Nanobody variants against a bacterial bacteriocin-protection protein

The surface that this nanobody covers on bacteriocin-protection protein has two main parts. One is a helix face of mostly small or nonpolar side chains, with an aspartate at one end. The other is the acidic end of a second helix, which turns through a glycine into a basic loop. All structures and outcomes here are computed, and none comes from measurement.

Target sequence: MSGQLPGGAVHQLPADLREGLLECPAAVTAWLDITPLARNEFICWVEDAKQQATREHRIRRTREELEEGKRRPCCWPGCKHRERNGR

Starting nanobody: QVQLVESGGGMVQPGGSLRLSCAASGFTVSDYALSWVRRAPGKGPEWVSTIAGDGGETSYADSVKGRFTISRDNAKNTLYLQMNSLKPEDTALYYCTALRIYYSGGYSGIIHYWGQGTQVTVSS

This is the structural model for those sequences.
Amino acid sequence: MSGQLPGGAVHQLPADLREGLLECPAAVTAWLDITPLARNEFICWVEDAKQQATREHRIRRTREELEEGKRRPCCWPGCKHRERNGR
Amino acid sequence: QVQLVESGGGMVQPGGSLRLSCAASGFTVSDYALSWVRRAPGKGPEWVSTIAGDGGETSYADSVKGRFTISRDNAKNTLYLQMNSLKPEDTALYYCTALRIYYSGGYSGIIHYWGQGTQVTVSS
Repeated sequence: MSGQLPGGAVHQLPADLREGLLECPAAVTAWLDITPLARNEFICWVEDAKQQATREHRIRRTREELEEGKRRPCCWPGCKHRERNGR
Repeated sequence: QVQLVESGGGMVQPGGSLRLSCAASGFTVSDYALSWVRRAPGKGPEWVSTIAGDGGETSYADSVKGRFTISRDNAKNTLYLQMNSLKPEDTALYYCTALRIYYSGGYSGIIHYWGQGTQVTVSS
């Protein structure tokens, strides 16, 4: 609990993404300001990577997209680990 | 004209307390996520604390949790940071920031304002 940024609706925030966010205070502030559903989409996207290099790229892109005001990863069709109603 | 003006910094001994203030003008703080960010000598920026825009939910970095309290007074358009049990490691320039995600005409982006900072020095 202590020291953990919040996760998504169904996914917990993995340590490597947390560390990537903490490198940039603007990204942290944006992460805290978006909804649990929005956070869940970024987490699910990062965890869906099959290669470590792709995962590291998605972590960097998450930080960059948050700084651009995005609330979900570009071209991501959505997390399939929760109900389809998106609520 | 948008401004964030920090005040309340100074020199204190370890274990002491300070209260930082950040006065906003040119925008309404209630629409923004408000944060304190600090920069120690020779280091990059470190997130300290955030208070959410509409809900008032607070979050803290591990290094300050239990010692620092963020708050806002929307009627005075002001953000605060109460800092207790100060340590030499807390020595830094403390910045007030305001961030809002906007969505207009097919564009999205961030409005992100920074103050000039107020110096906090903790030394014996």

Residues are numbered sequentially along each chain, without an antibody numbering scheme. At the start, the binder's framework residues V37, P45 and W47 gather around target P25, while binder W47, T50 and S59 meet target L32. In CDR1, S35 hydrogen-bonds to target T29 and A33 rests against target D33. CDR3 spans both parts of the site, from target A26 to the stretch between E67 and R71. Each round mutates the best design so far and is judged against it.

Round 1. G109D, in CDR3, is strongly disfavored by the calculation. Binder G109 makes a backbone-to-backbone hydrogen bond with target E68, whereas the variant has no reliable placement on the target. An aspartate may crowd this close approach, and its charge may be repelled by the acidic helix end.

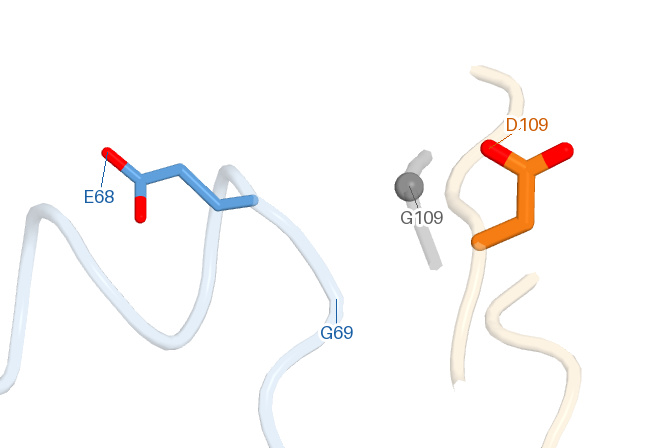
G109D near target E68 and G69, with the old side chain in gray, the new one in orange and target residues in blue. Dashes in these pictures mark polar contacts in a single prediction; the text counts only contacts that most of the models share.

Round 2. The CDR3 mutation L99T is predicted to destabilize the complex severely. The leucine lies against target A26 and T29, and with threonine the binding arrangement becomes uncertain. A shorter, more polar side chain probably cannot cover this patch of helix as well.

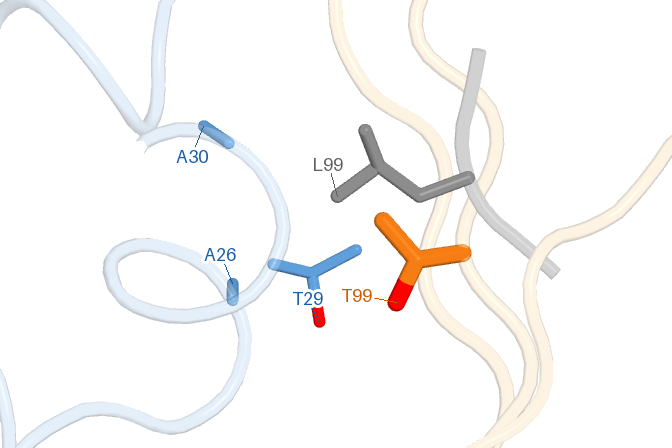
L99T beside target A26, T29 and A30.

Round 3. G109Y is heavily disfavored, so the starting design remains the best so far. No dependable model shows what replaces the backbone bond to target E68. Since a neutral aromatic residue and an acidic one both fare badly, the likelier common cause is lack of room, or a backbone shape that suits glycine.

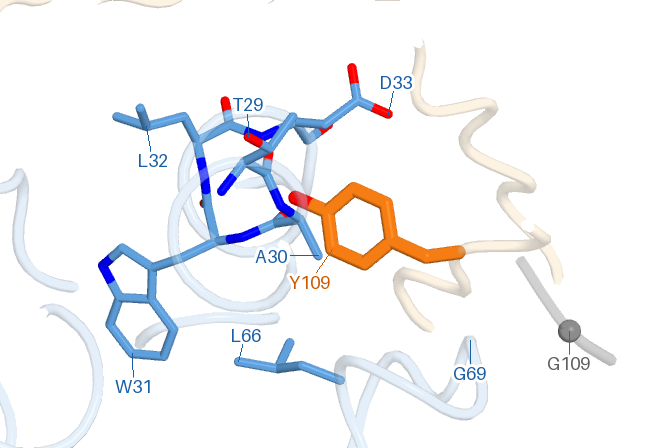
G109Y laid onto the earlier design's pose, with target residues including T29, D33, L66 and G69.

Round 4. Y107R/I110L, both in CDR3, is predicted to stabilize the complex and is carried forward. Neither tyrosine nor arginine at binder position 107 keeps a steady hold on the target, and L110 lies against target E67 and G69 just as isoleucine does. Leucine's different branching may fit better, but the contacts do not explain the gain, and neither mutation can be credited alone.

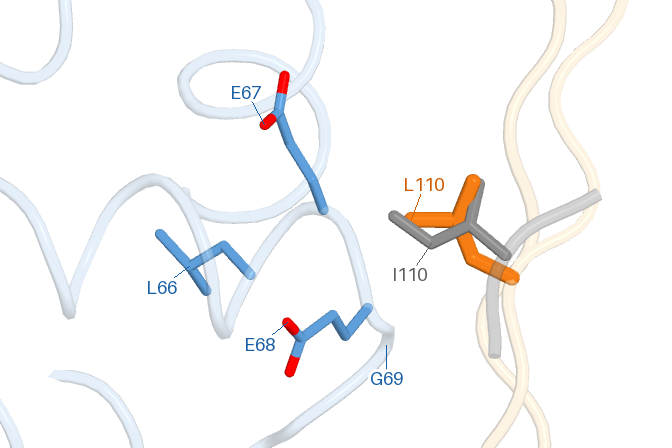
I110L beside target L66, E67, E68 and G69.

Round 5. The calculation strongly disfavors S108R. This CDR3 serine, initially hydrogen-bonded to target K70, bonds to the backbone of target G69 in the best design so far. The arginine variant cannot be placed with confidence. Its long side chain is probably a poor substitute for a small hydroxyl-bearing one so near the target's main chain.

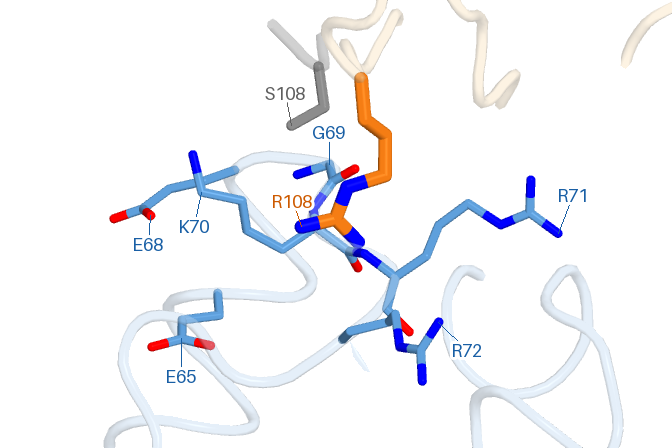
S108R overlaid on the earlier design's pose, near target E65 and E68 through R72.

Round 6. With S108Y/L110V, a large destabilization is predicted. The serine's bond to target G69 and the leucine's contact with target E67 and G69 give way to an ill-defined interface. Tyrosine may be too bulky or valine too short, and the pair does not separate these possibilities.

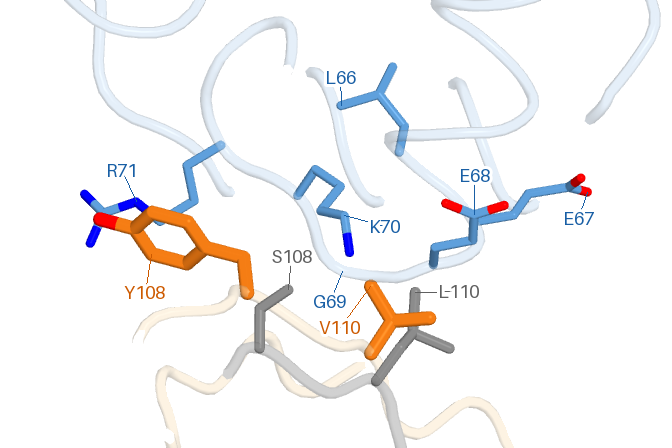
S108Y/L110V on the earlier design's pose, with target L66 through R71.

Round 7. A33K/H112V, spanning CDR1 and CDR3, is disfavored by a wide margin. Beforehand, binder A33 only grazes target T29 and D33, and H112 leans on target A26; afterward, no trustworthy arrangement emerges. Lysine could in principle pair with D33, but it may lack room here, or the missing histidine may be responsible.

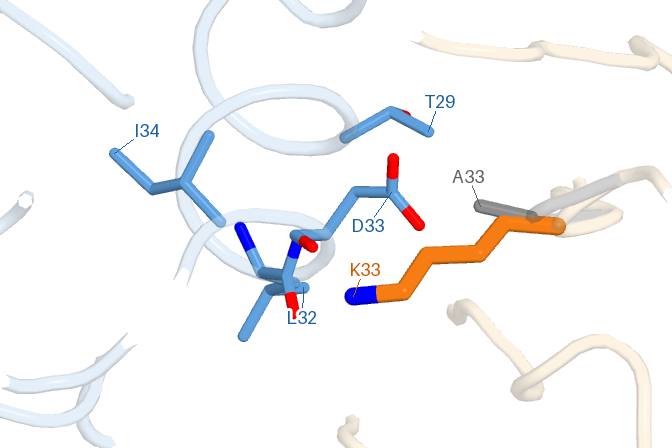
A33K superimposed on the earlier design's pose, with target T29, L32, D33 and I34.

Round 8. Y103E/R107S is favored by the calculation and becomes the best design so far. Binder Y103 lies against target R71, whereas E103 only brushes it, and position 107 still has no lasting contact. Nearby, binder I101 gains a backbone hydrogen bond to R71. That bond, or a less positive CDR3 facing a basic loop, could account for the gain, though the share of each mutation is unknown.

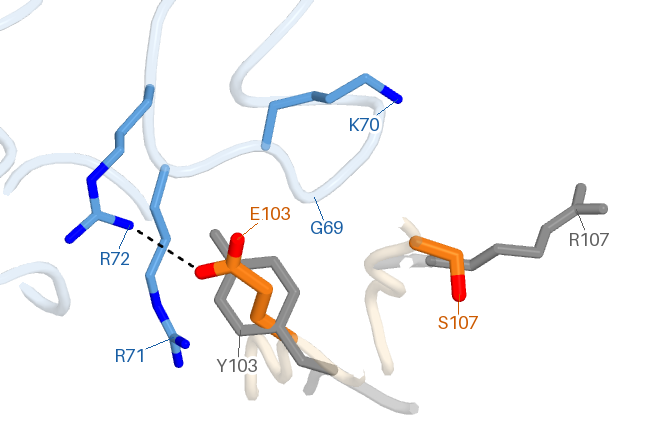
Y103E/R107S with target G69, K70, R71 and R72.

Round 9. S108Y/L110S is predicted to destabilize the complex greatly. Binder S108 and L110 hold the turn around target G69, and the variant finds no convincing position. Serine at 110 would remove much of the nonpolar contact. S108Y is shared with round 6, which makes it a suspect without isolating its effect.

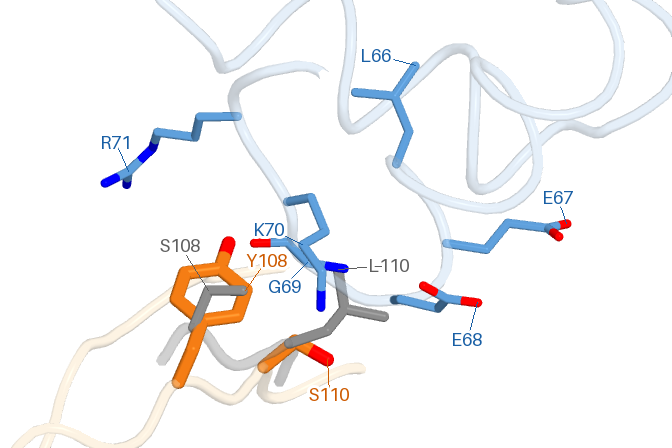
S108Y/L110S placed on the earlier design's pose, beside target L66 through R71.

Round 10. The pair E103F/G109L is strongly disfavored. In the best design so far, binder E103 skims target R71 and G109 skims target E68 and G69; the variant's contacts are too uncertain to read. The result fits a need for glycine at 109 even when its contact is light, although losing the charge at 103 may also matter.

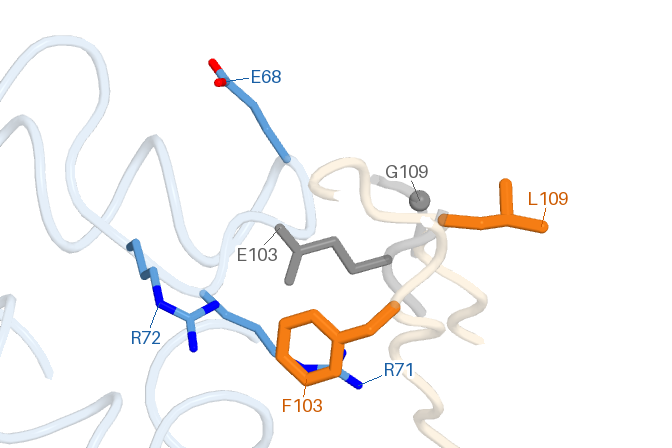
E103F/G109L laid onto the earlier design's pose, with target E68, R71 and R72.

Round 11. For A33S/R100N, the calculation predicts a much less stable complex. Binder A33 rests on target D33, R100 in CDR3 has no persistent target partner, and the variant lacks a well-defined binding mode. These contacts do not readily explain so large an effect. R100 might support the shape of CDR3, or position 33 might tolerate a hydroxyl poorly.

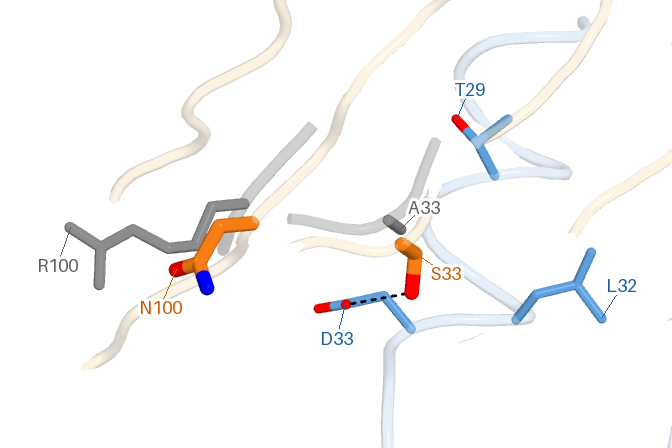
A33S/R100N with target T29, L32 and D33.

Round 12. G53R, in CDR2, is predicted to stabilize the complex, and the mutation is kept. The glycine makes no sustained contact, while the arginine forms a salt bridge with target D33. As the only mutation in this round, it earns the credit. Its long, positive side chain appears to extend the interface to a carboxylate that glycine cannot reach.

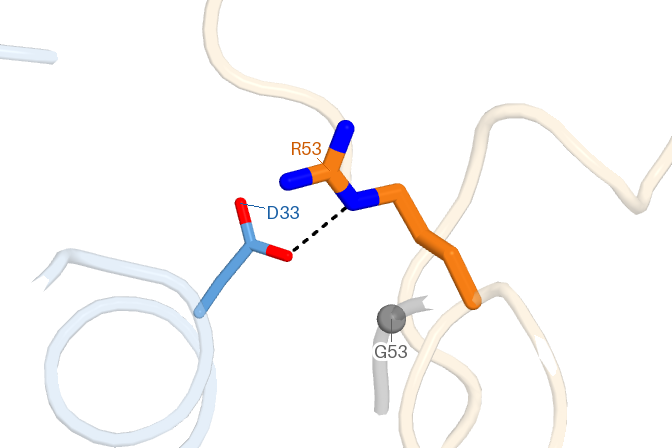
G53R with target D33.

Round 13. R53K/Y102H is sharply disfavored by the calculation. Lysine retains the salt bridge with target D33, but the faint contact of binder Y102 with target R71 disappears with histidine, and framework D62 loses a backbone hydrogen bond to target Q4. Keeping the charge pair is evidently not enough. Arginine's broader hydrogen-bonding group or tyrosine's support of CDR3 may matter, and either change might shift the binder.

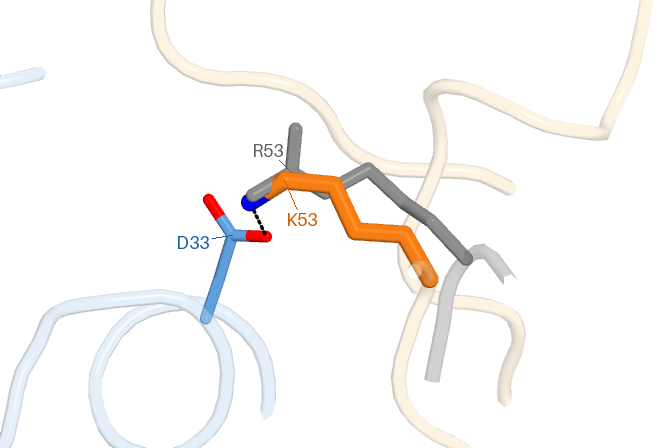
R53K with target D33.

Round 14. A major destabilization is predicted for I101L/S108Y. Binder I101 nestles among target A30, G69 and R71 and has a backbone hydrogen bond to R71, while S108 bonds to target G69. The variant cannot be positioned reliably. Leucine may fit this junction poorly, but tyrosine at 108 again offers a possible explanation.

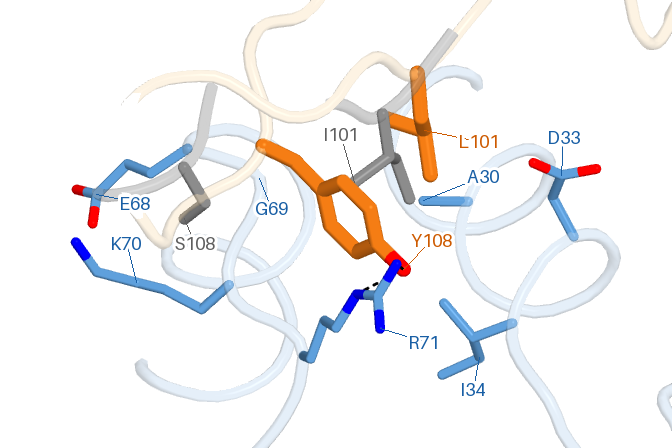
I101L/S108Y among target residues including A30, G69, K70 and R71.

Round 15. The calculation heavily disfavors I101H/L110G. Both original side chains lie against target G69, with I101 also reaching A30 and R71 and L110 reaching E67, and no clear interface is modelled without them. A polar ring at one position and no side chain at the other would plausibly strip away much of the nonpolar cover on this turn.

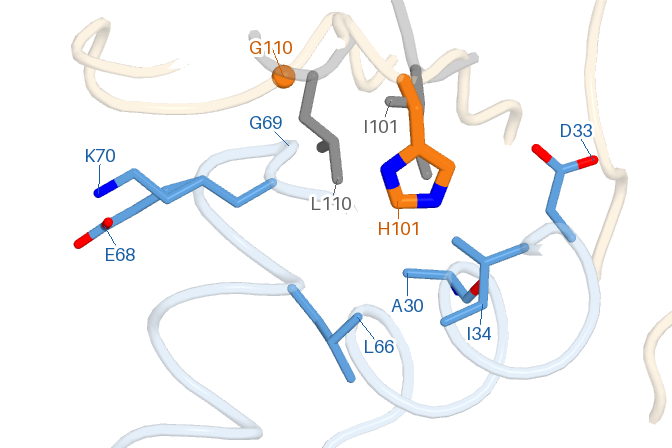
I101H/L110G among target residues including A30, I34, L66 and G69.

Round 16. E103Y/L110W is predicted to destabilize the complex markedly and is not kept. In the best design so far, binder E103 now forms a salt bridge with target R71 and L110 sits against target E67 and G69; the variant's placement is uncertain. Tyrosine cannot make that bridge, but earlier designs accommodate it at 103, so the bulk of tryptophan is a reasonable, unproven suspect.

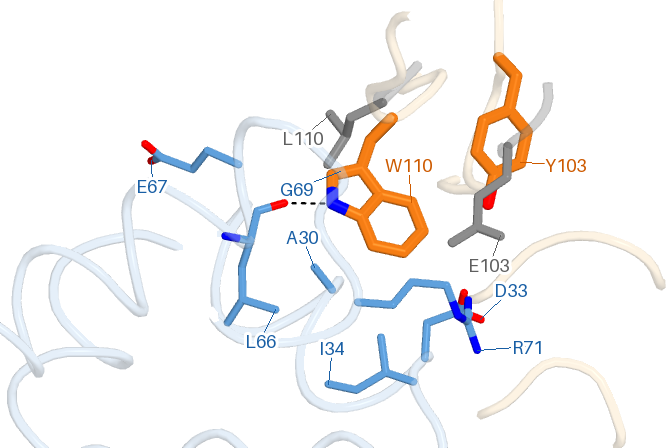
E103Y/L110W with target residues including L66, E67, G69 and R71.

The best design overall comes from round 12. It differs from the start by G53R/Y103E/Y107S/I110L and is strongly favored over it by the calculation, with a confidently predicted interface.

Final nanobody: QVQLVESGGGMVQPGGSLRLSCAASGFTVSDYALSWVRRAPGKGPEWVSTIARDGGETSYADSVKGRFTISRDNAKNTLYLQMNSLKPEDTALYYCTALRIYESGGSSGLIHYWGQGTQVTVSS

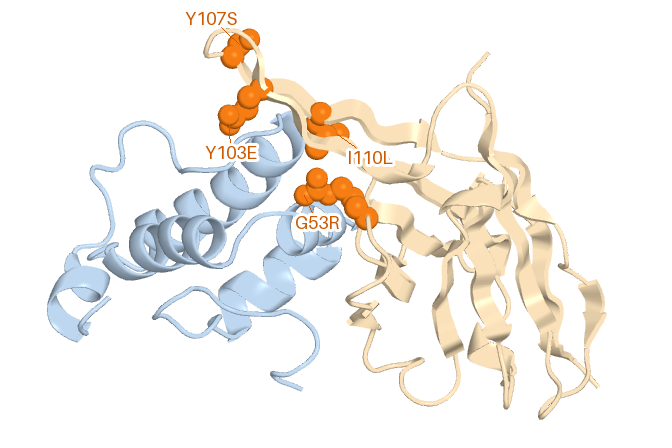
The whole final complex, with the target in pale blue, the binder in pale orange and the side chains that differ from the start as orange spheres.

Against this target, the predictions favor a largely nonpolar center flanked by complementary charges. Binder V37, P45, W47, T50 and S59 cover the helix from target P25 to L32, with binder S35 bonded to T29, although none of these positions is varied here. In CDR3, leucine at 99 covers the same helix, isoleucine at 101 links it to the basic loop, and a medium-sized aliphatic residue at 110, leucine in the best design, lies on the turn at target G69. At the edges, the favored design pairs arginine at 53 with target D33 and glutamate at 103 with target R71.

The predictions also favor keeping binder S108 and G109 small where CDR3 runs close to the target's backbone. Single mutations argue against arginine at 108, aspartate or tyrosine at 109, and threonine at 99. Paired mutations suggest, less firmly, avoiding a change of size at 110 and retaining binder A33, R100, I101, Y102 and H112.